# Reading an Acidic, Aromatic Patch: An Antibody Against a Carrier Domain

The target is a carrier domain-containing protein from Actinomycetes, and the binder is an antibody Fv with a heavy and a light chain. The site poses a mixed chemical problem. Greasy aromatic side chains sit among several aspartates, so a binder has to cover oily surface while also satisfying negative charge. Which side chains manage both?

Every structure and every ranking here comes from computation; nothing has been measured at the bench.

Target sequence: MDRTIHAQVLDIVREALRLDDFDPAWDFFDLGADSLTVVRIVELVRDRCGADVWITDAFDAPDVDAFAELAATRGPAADGNSAPAPVDAP

Starting design, heavy and light chains: VH: QVQLQESGPGLVAPSQSLSITCTVSGFSLTSHRVNWVRQPPGKGLEWLGMISAGGRASYNSALKSRLSISKDNSKSQVFLKMNSLHTDDTARYYCARDQSMSLAYWGQGTTLTVSS VL: DIVLTQSPASLSASVGETVTITCRASGNLDFMVAWYQQKQGKSPQLLVYSASVLADGVPSRFSGSGSGTQYSLKINSLQPEDFGSYYCQHAEGYILTFGGGTKLEIK

Modelled complex:
């Protein structure tokens, strides 16, 4: 499960940044992301992976791998009745 | 606990270069970004740039041609270099750790005076 | 580039009053707005991040709000220790921009 969500997050990042490949030991800034792209990545991770992650989680992660691991541990909150996630809640 | 401390030359002549060191403790430079901010006397805050955990820097576009930010992870030090100093570069220079797209931890700052 | 215009530039108020400081952006922001307090001769201290979240240890008389192009910091029931300078800040990706500041003085 963790590896499956982890792999999905890496695919989302690759798509959003239009990369052929990337080193997940780099953070989003190192890979050329701007804030809008990071927001989009978080939304896609929530939508596609059902992971309970926030924009601040992405910006505070030391690298993309750490963000993907976090997403994997916060496994799906998704069902058809889930409340919309706050953009920036503790 | 997170601490940052700036040290620099205090006084530098115009046209010379500035080098300021930020020494950090309580966190790793391989896990966190560090920002540089300056404040001229009696004026507001001006962001200068940052260095990422991976060692890549971004800069204030108005100052980019004169700035260089680097670090030494093993010494827990971040370096700010500014070339071609003008008297209006006189300011207090701060380093600060980025967290949640804001600056929660600041050094005490070090004053640079640029004077002939 | 986003320009932050902070108003008022200076403000006089008495202990116990409520004041509001405004930060306007030249384009829509994504709520990545922070507020800082700076006492004379001291480093800035973070008050609010993400537009409305109080930083640790900040008294509840401080509150942040706003969306789009306008953000505000409200200070209810001013205390003597609240006088000083206040700055808004926006982060667009990994580029930070500060407002021009508001000096809050005792009346």
């Amino acid at each position: 499960m963790d590896r499956t969500i982890h792999a999905q997050v890496l695919d989302i990042v690759r798509e959003a940044l239009r990369l052929d490949d990337f080193d997940p030991a780099w953070d989003f800034f190192d890979l050329g992301a701007d804030s809008l792209t990071v927001v989009r990545i978080v939304e896609l991770v929530r939508d596609r992976c059902g992971a309970d992650v926030w924009i601040t989680d992405a910006f505070d992660a030391p690298d993309v791998d750490a963000f993907a691991e976090l997403a994997a541990t916060r496994g799906p909150a998704a069902d058809g009745n889930s409340a919309p996630a706050p953009v920036d809640a503790p | 606990q997170v601490q940052l401390q700036e040290s620099g030359p205090g006084l530098v002549a115009p046209s010379q270069s500035l080098s300021i060191t930020c020494t950090v403790s309580g966190f790793s430079l391989t896990s966190h970004r560090v920002n540089w901010v300056r404040q001229p006397p009696g004026k507001g805050l001006e962001w200068l740039g940052m260095i990422s955990a991976g060692g890549r820097a971004s800069y204030n576009s108005a100052l980019k041609s004169r700035l260089s930010i680097s670090k030494d992870n093993s010494k827990s030090q971040v370096f700010l270099k500014m070339n071609s100093l003008h008297t209006d570069d006189t300011a207090r220079y701060y380093c600060a750790r980025d967290q949640s797209m804001s600056l929660a931890y600041w050094g005490q700052g070090t004053t640079l005076t640029v004077s002939s | 580039d986003i320009v932050l215009t902070q108003s008022p530039a200076s403000l006089s108020a008495s202990v116990g009053e409520t004041v509001t400081i405004t930060c306007r952006a030249s384009g829509n922001l994504d709520f990545m707005v922070a507020w800082y307090q700076q006492k004379q001769g001291k480093s800035p201290q973070l008050l609010v991040y993400s537009a409305s979240v109080l930083a640790d240890g900040v008294p509840s008389r401080f509150s942040g709000s706003g969306s789009g192009t306008q953000y505000s910091l409200k200070i209810n029931s001013l205390q003597p220790e609240d006088f000083g300078s206040y700055y808004c800040q926006h982060a667009e990706g990994y580029i930070l921009t500060f407002g021009g500041g508001t000096k809050l003085e005792i009346k």

Residues are numbered sequentially along each chain as shown. The starting design is the first baseline, and each variant is compared with the baseline of the moment.

## 1. Heavy R33A/S100G

Problem: Arg33 lies in heavy CDR-H1 and Ser100 in CDR-H3. What happens when both side chains are cut back, to alanine and glycine?

Solution: The variant ranks far worse, and the baseline stays. In the baseline, the Arg33 side chain hydrogen-bonds to the backbone of target Phe59, while Ser100 packs on target Thr56 and hydrogen-bonds to target Asp60. The variant's model gives no reliable placement for either new residue. Losing two polar side chains probably hurts, but the pair cannot be separated.

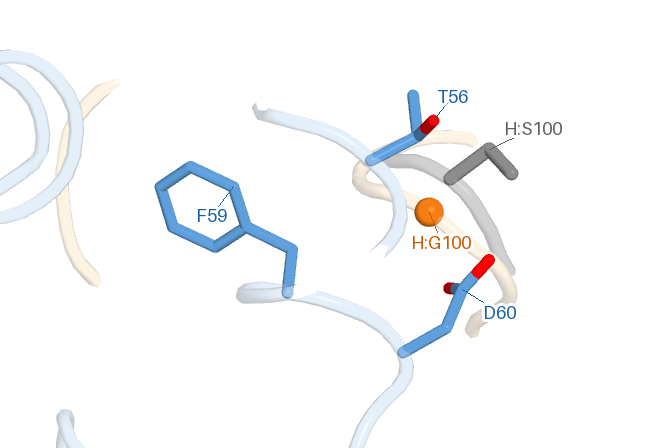
Close-up of heavy S100G laid onto the earlier pose, with the old side chain gray, the new one orange and target residues Thr56, Phe59 and Asp60 blue. Dashes in these pictures mark polar contacts in a single prediction; the discussion ignores those that don't recur across predictions.

## 2. Heavy G54R

Problem: Gly54, in heavy CDR-H2, only grazes target Asp30. Does a long, positive arginine help beside that acid?

Solution: The predicted effect is strongly negative, so the baseline is kept. Opposite charges should attract, yet the model finds no trustworthy position for Arg54. One plausible reading is that the side chain is simply too large for this spot.

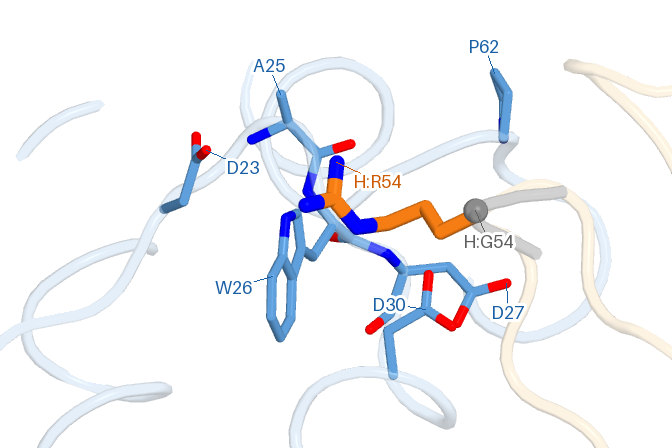
Close-up of heavy G54R laid onto the earlier pose, near target Trp26, Asp27 and Asp30.

## 3. Heavy A53G/G54R

Problem: Ala53, next door in CDR-H2, lightly touches target Asp27 and Pro62. Does trimming it to glycine change how Arg54 fares?

Solution: This variant is also expected to hurt badly, and the baseline does not change. Neither residue settles into a dependable contact. G54R alone does comparable harm, so the smaller neighbor offers no evident rescue; what A53G contributes stays unknown.

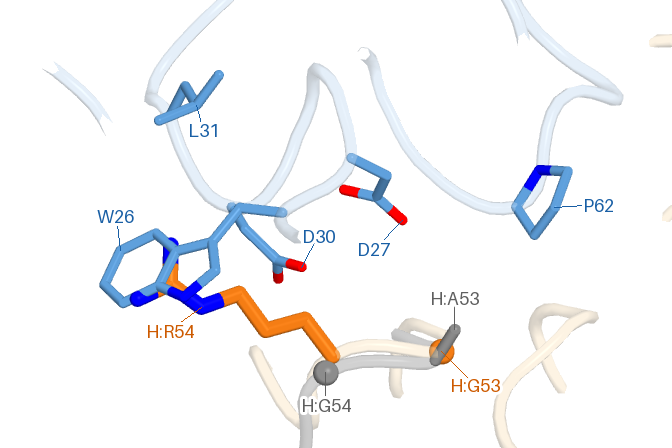
Close-up of heavy G54R and A53G laid onto the earlier pose, near target Asp27, Asp30 and Pro62.

## 4. Heavy G54N/light F31L

Problem: Here Gly54 takes a smaller polar side chain, while Phe31 in light CDR-L1, which packs on target Ile55, becomes leucine. How does the combination rank?

Solution: It ranks worse, though not drastically, and is not carried forward. The contacts of both new residues are unresolved. Leucine keeps the greasy character but loses the aromatic ring, which may weaken packing; asparagine may equally be at fault.

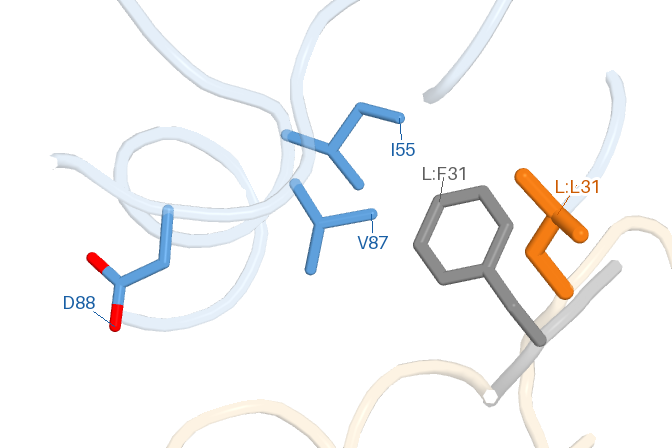
Close-up of light F31L, with target Ile55, Val87 and Asp88.

## 5. Heavy S58N

Problem: Ser58, in heavy CDR-H2, packs against target Phe29. Does the larger, polar asparagine serve as well?

Solution: Predicted binding is essentially unchanged, and the baseline stands. Asn58 holds no steady contact with the target, so the packing by Ser58 is apparently worth little.

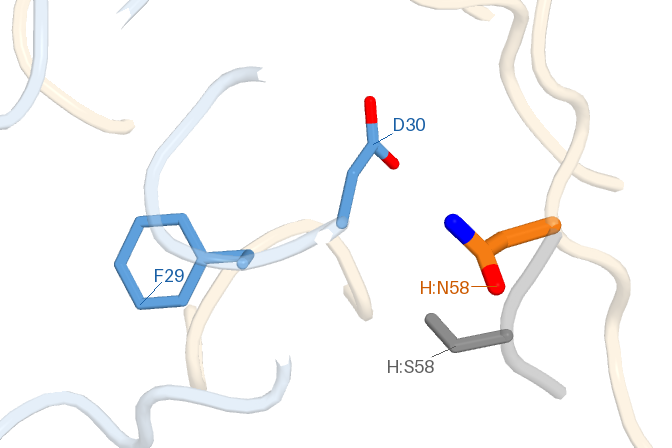
Close-up of heavy S58N, with target Phe29 and Asp30.

## 6. Heavy S52I/A57N

Problem: Two more CDR-H2 residues change. Ser52 sits lightly against target Asp27 and Asp30, and Ala57 brushes target Phe29. What do a greasy isoleucine at 52 and a polar asparagine at 57 do?

Solution: Predicted binding is much reduced, and the baseline remains. The modelled interface is too uncertain to show new contacts. The swaps may both be mismatched, with oil facing acids and an amide facing an aromatic ring, but the result does not divide the blame.

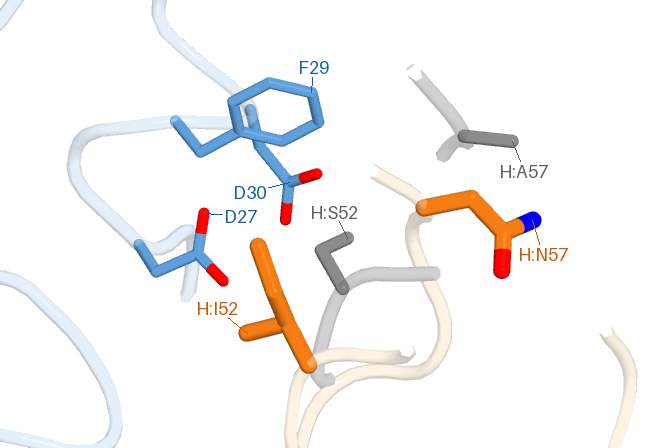
Close-up of heavy S52I and A57N, with target Asp27, Phe29 and Asp30.

## 7. Heavy S100G/light Y94G

Problem: Tyr94, in light CDR-L3, packs on target Phe29 and Phe59, and its side chain hydrogen-bonds to the backbone of Phe29. What if it and heavy Ser100 both become glycine?

Solution: The variant ranks far worse, leaving the baseline in place. No firm pose emerges for either glycine. The likely cost is the loss of an aromatic side chain on one chain and a polar one on the other, in unknown proportion.

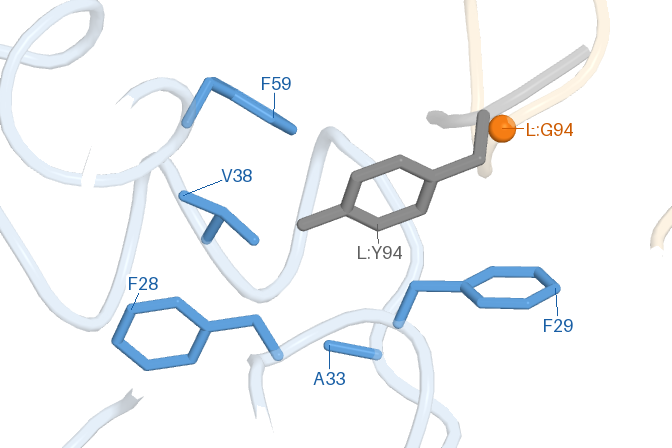
Close-up of light Y94G laid onto the earlier pose, near target Phe28, Phe29 and Phe59.

## 8. Heavy R33M

Problem: Methionine is long and flexible like arginine, but uncharged. Can it stand in for Arg33 when nothing else changes?

Solution: It is predicted to bind far worse, so Arg33 stays in the baseline. The arginine's hydrogen bond to the backbone of target Phe59 has no confident replacement. Length alone seems insufficient; the missing positive charge is a reasonable suspect on this acidic surface.

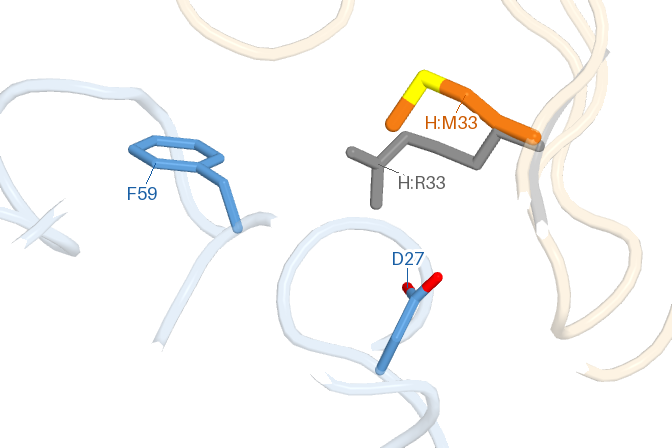
Close-up of heavy R33M laid onto the earlier pose, with target Asp27 and Phe59.

## 9. Heavy G54P/S100P

Problem: Proline is rigid and has no polar side-chain group. How well do positions 54 and 100 accept it together?

Solution: Poorly: the variant ranks far worse and is set aside. Neither proline has a contact that can be trusted. At 100 the swap removes the serine hydroxyl beside target Asp60, and at 54 it stiffens a glycine. Either could explain the drop.

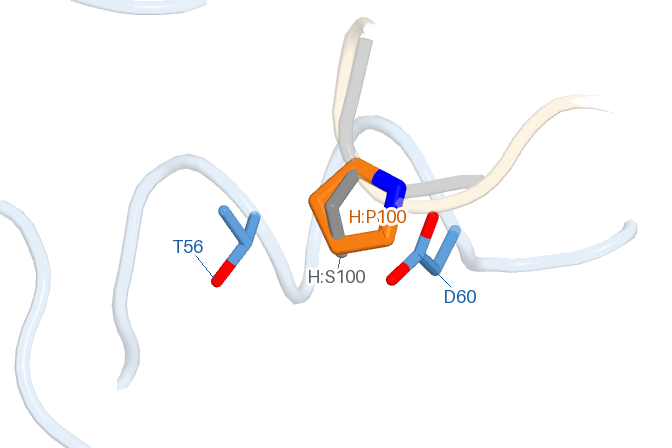
Close-up of heavy S100P laid onto the earlier pose, with target Thr56 and Asp60.

## 10. Heavy R33Y

Problem: Tyrosine brings a ring and a hydroxyl group to position 33. Is that a workable trade for arginine's charge?

Solution: The swap is expected to hurt severely, and the baseline holds. Tyr33 finds no reliable place in the model. Since tyrosine can still form hydrogen bonds, the result again fits a need for positive charge, though the contacts do not prove it.

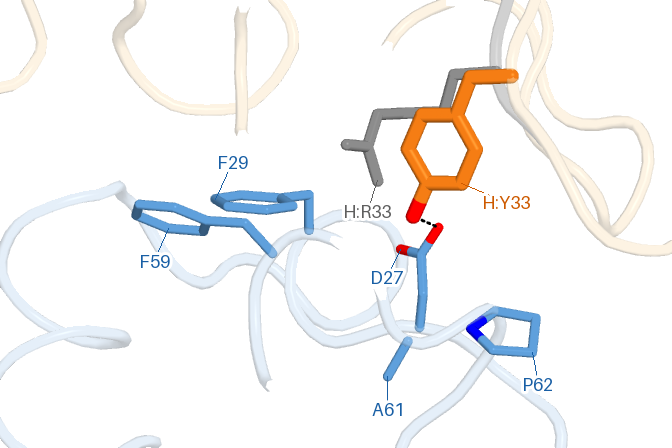
Close-up of heavy R33Y, with target Asp27, Phe29 and Phe59.

## 11. Light G93W/Y94L

Problem: In light CDR-L3, Gly93 skims target Ser35 and Phe59. What happens when it gains a bulky tryptophan while Tyr94 becomes leucine?

Solution: Predicted binding is reduced, plainly but less than in the harshest cases, and the baseline persists. Neither new contact can be read with confidence. Leucine gives up tyrosine's ring and hydroxyl, and tryptophan may crowd the loop; the two effects are not isolated.

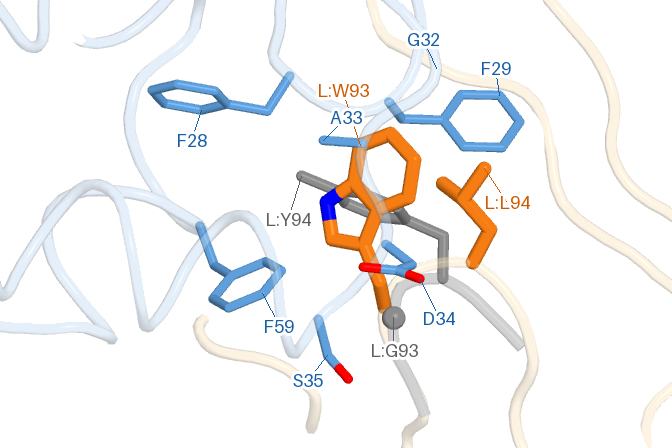
Close-up of light G93W and Y94L laid onto the earlier pose, near target Phe29, Ser35 and Phe59.

## 12. Heavy A53K/light E92N

Problem: Position 53 gains a positive side chain, and Glu92 in light CDR-L3, lightly touching target Ser35, loses its negative one. Does this shift in charge pay?

Solution: The variant ranks about level with the baseline, which is retained. Lys53 hydrogen-bonds to the backbone of target Ala61, Asn92 gains a backbone hydrogen bond to Ser35, and heavy Gly54 gains one to target Asp30. Heavy Arg56, however, loses its salt bridge with Asp30. Gains and loss may roughly cancel.

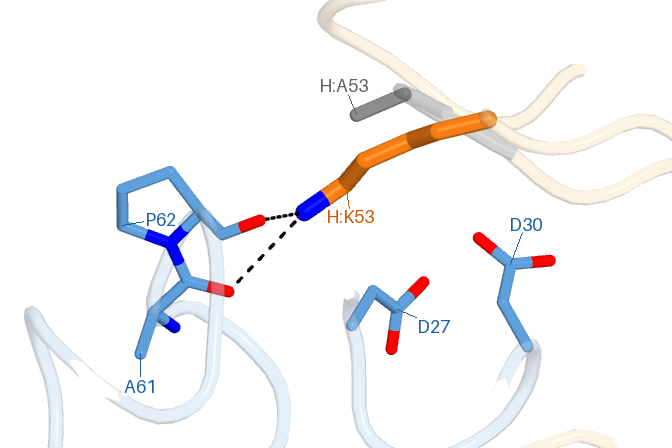
Close-up of heavy A53K, with target Asp27, Asp30, Ala61 and Pro62.

## 13. Heavy S52F/light Y94W

Problem: Can larger aromatics at both positions, phenylalanine at heavy 52 and tryptophan at light 94, cover more of the site?

Solution: The predicted effect is strongly negative, and the baseline is untouched. The model commits to no contact for either ring. Phenylalanine offers nothing polar to target Asp27 and Asp30, and tryptophan may be too big, but the swaps are tested only together.

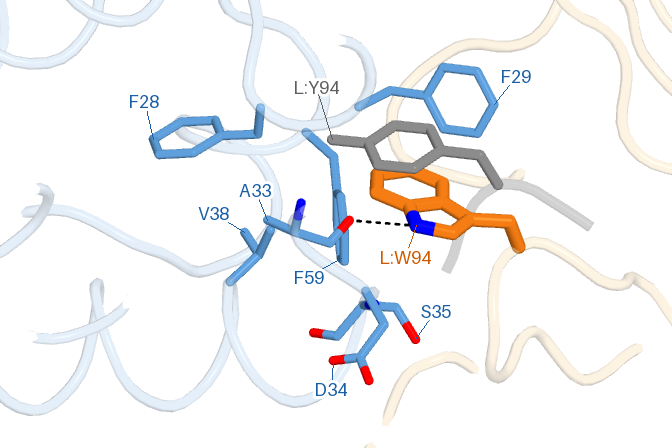
Close-up of light Y94W, with target Phe29, Ser35 and Phe59.

## 14. Heavy S52N/S100H

Problem: Asparagine is a polar option at 52, and histidine a larger, polar aromatic at 100. Where does this pair land?

Solution: It ranks far better and becomes the new baseline. Asn52 hydrogen-bonds to target Asp27 and Asp30, where Ser52 made only slight contact. His100 keeps the serine's packing on Thr56 and its hydrogen bonds to Asp60. The new polar contacts at 52 probably help, yet the share owed to each swap is untested.

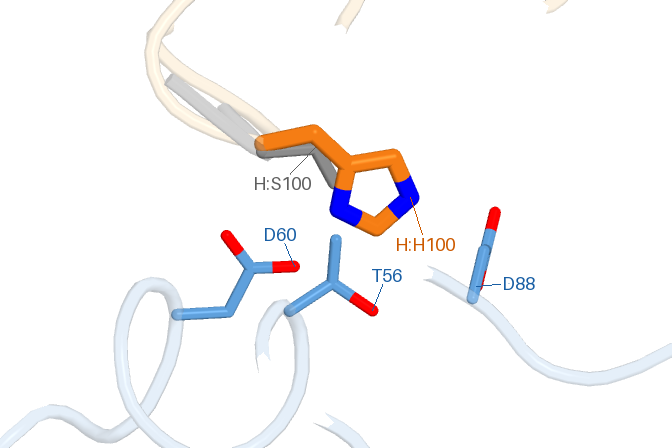
Close-up of heavy S100H, with target Thr56, Asp60 and Asp88.

## 15. Light Y94H

Problem: In this baseline, light Tyr94 packs on target Phe29 and hydrogen-bonds to Asp30. What does histidine, smaller but still aromatic and polar, do there?

Solution: The variant is predicted to bind better, and it replaces the baseline. His94 still packs on Phe29, now also on Asp30, and hydrogen-bonds to Asp27. Keeping a ring while reaching another acid plausibly explains the gain, which belongs to this swap alone.

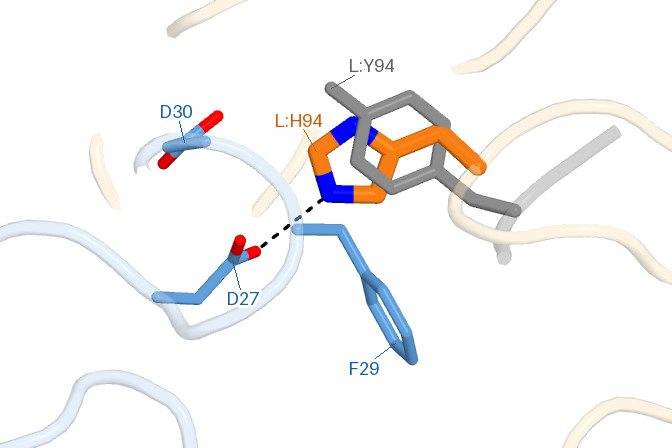
Close-up of light Y94H, with target Asp27, Phe29 and Asp30.

## The best design

The last variant is the best overall. It carries heavy S52N/S100H and light Y94H, and ranks far better than the starting design.

Final design, heavy and light chains: VH: QVQLQESGPGLVAPSQSLSITCTVSGFSLTSHRVNWVRQPPGKGLEWLGMINAGGRASYNSALKSRLSISKDNSKSQVFLKMNSLHTDDTARYYCARDQHMSLAYWGQGTTLTVSS VL: DIVLTQSPASLSASVGETVTITCRASGNLDFMVAWYQQKQGKSPQLLVYSASVLADGVPSRFSGSGSGTQYSLKINSLQPEDFGSYYCQHAEGHILTFGGGTKLEIK

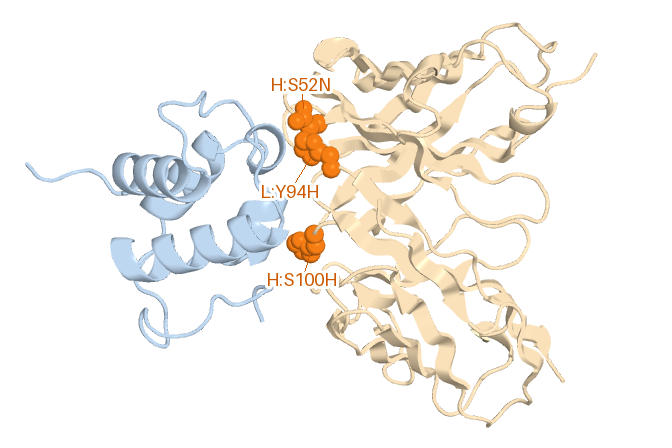
The whole final complex, with the target pale blue, the binder pale orange and the side chains that differ from the start shown as orange spheres.

## What this target wants from a binder

The predictions favor a binder that answers the aspartates with polar or positive groups and the greasy patch with aromatic ones. Heavy 33 is the clearest case: arginine is favored, and both uncharged replacements tested alone rank far worse. Heavy 52 appears to want a small polar side chain facing Asp27 and Asp30, since greasy ones appear only in losing pairs. Heavy 100 favors a polar side chain near Asp60; glycine and proline fare badly, though always in company.

Light 94 favors a modest, polar aromatic. Histidine beats tyrosine, while glycine, leucine and tryptophan appear only in poorer combinations. In the final model, light Phe31 packs on target Val39, Ile55, Phe59 and Val87, so a ring there looks sensible, if not separately proven.

At heavy 54, glycine is best left alone: arginine fails by itself, and asparagine and proline fail in pairs. Heavy 58 is tolerant. Heavy Arg56 is worth keeping for its modelled salt bridge with Asp30. Finally, be wary of adding negative charge: heavy Asp98 and light Glu92 already sit close to target Asp60 and Asp34, although relieving Glu92, together with A53K, brings no clear predicted gain.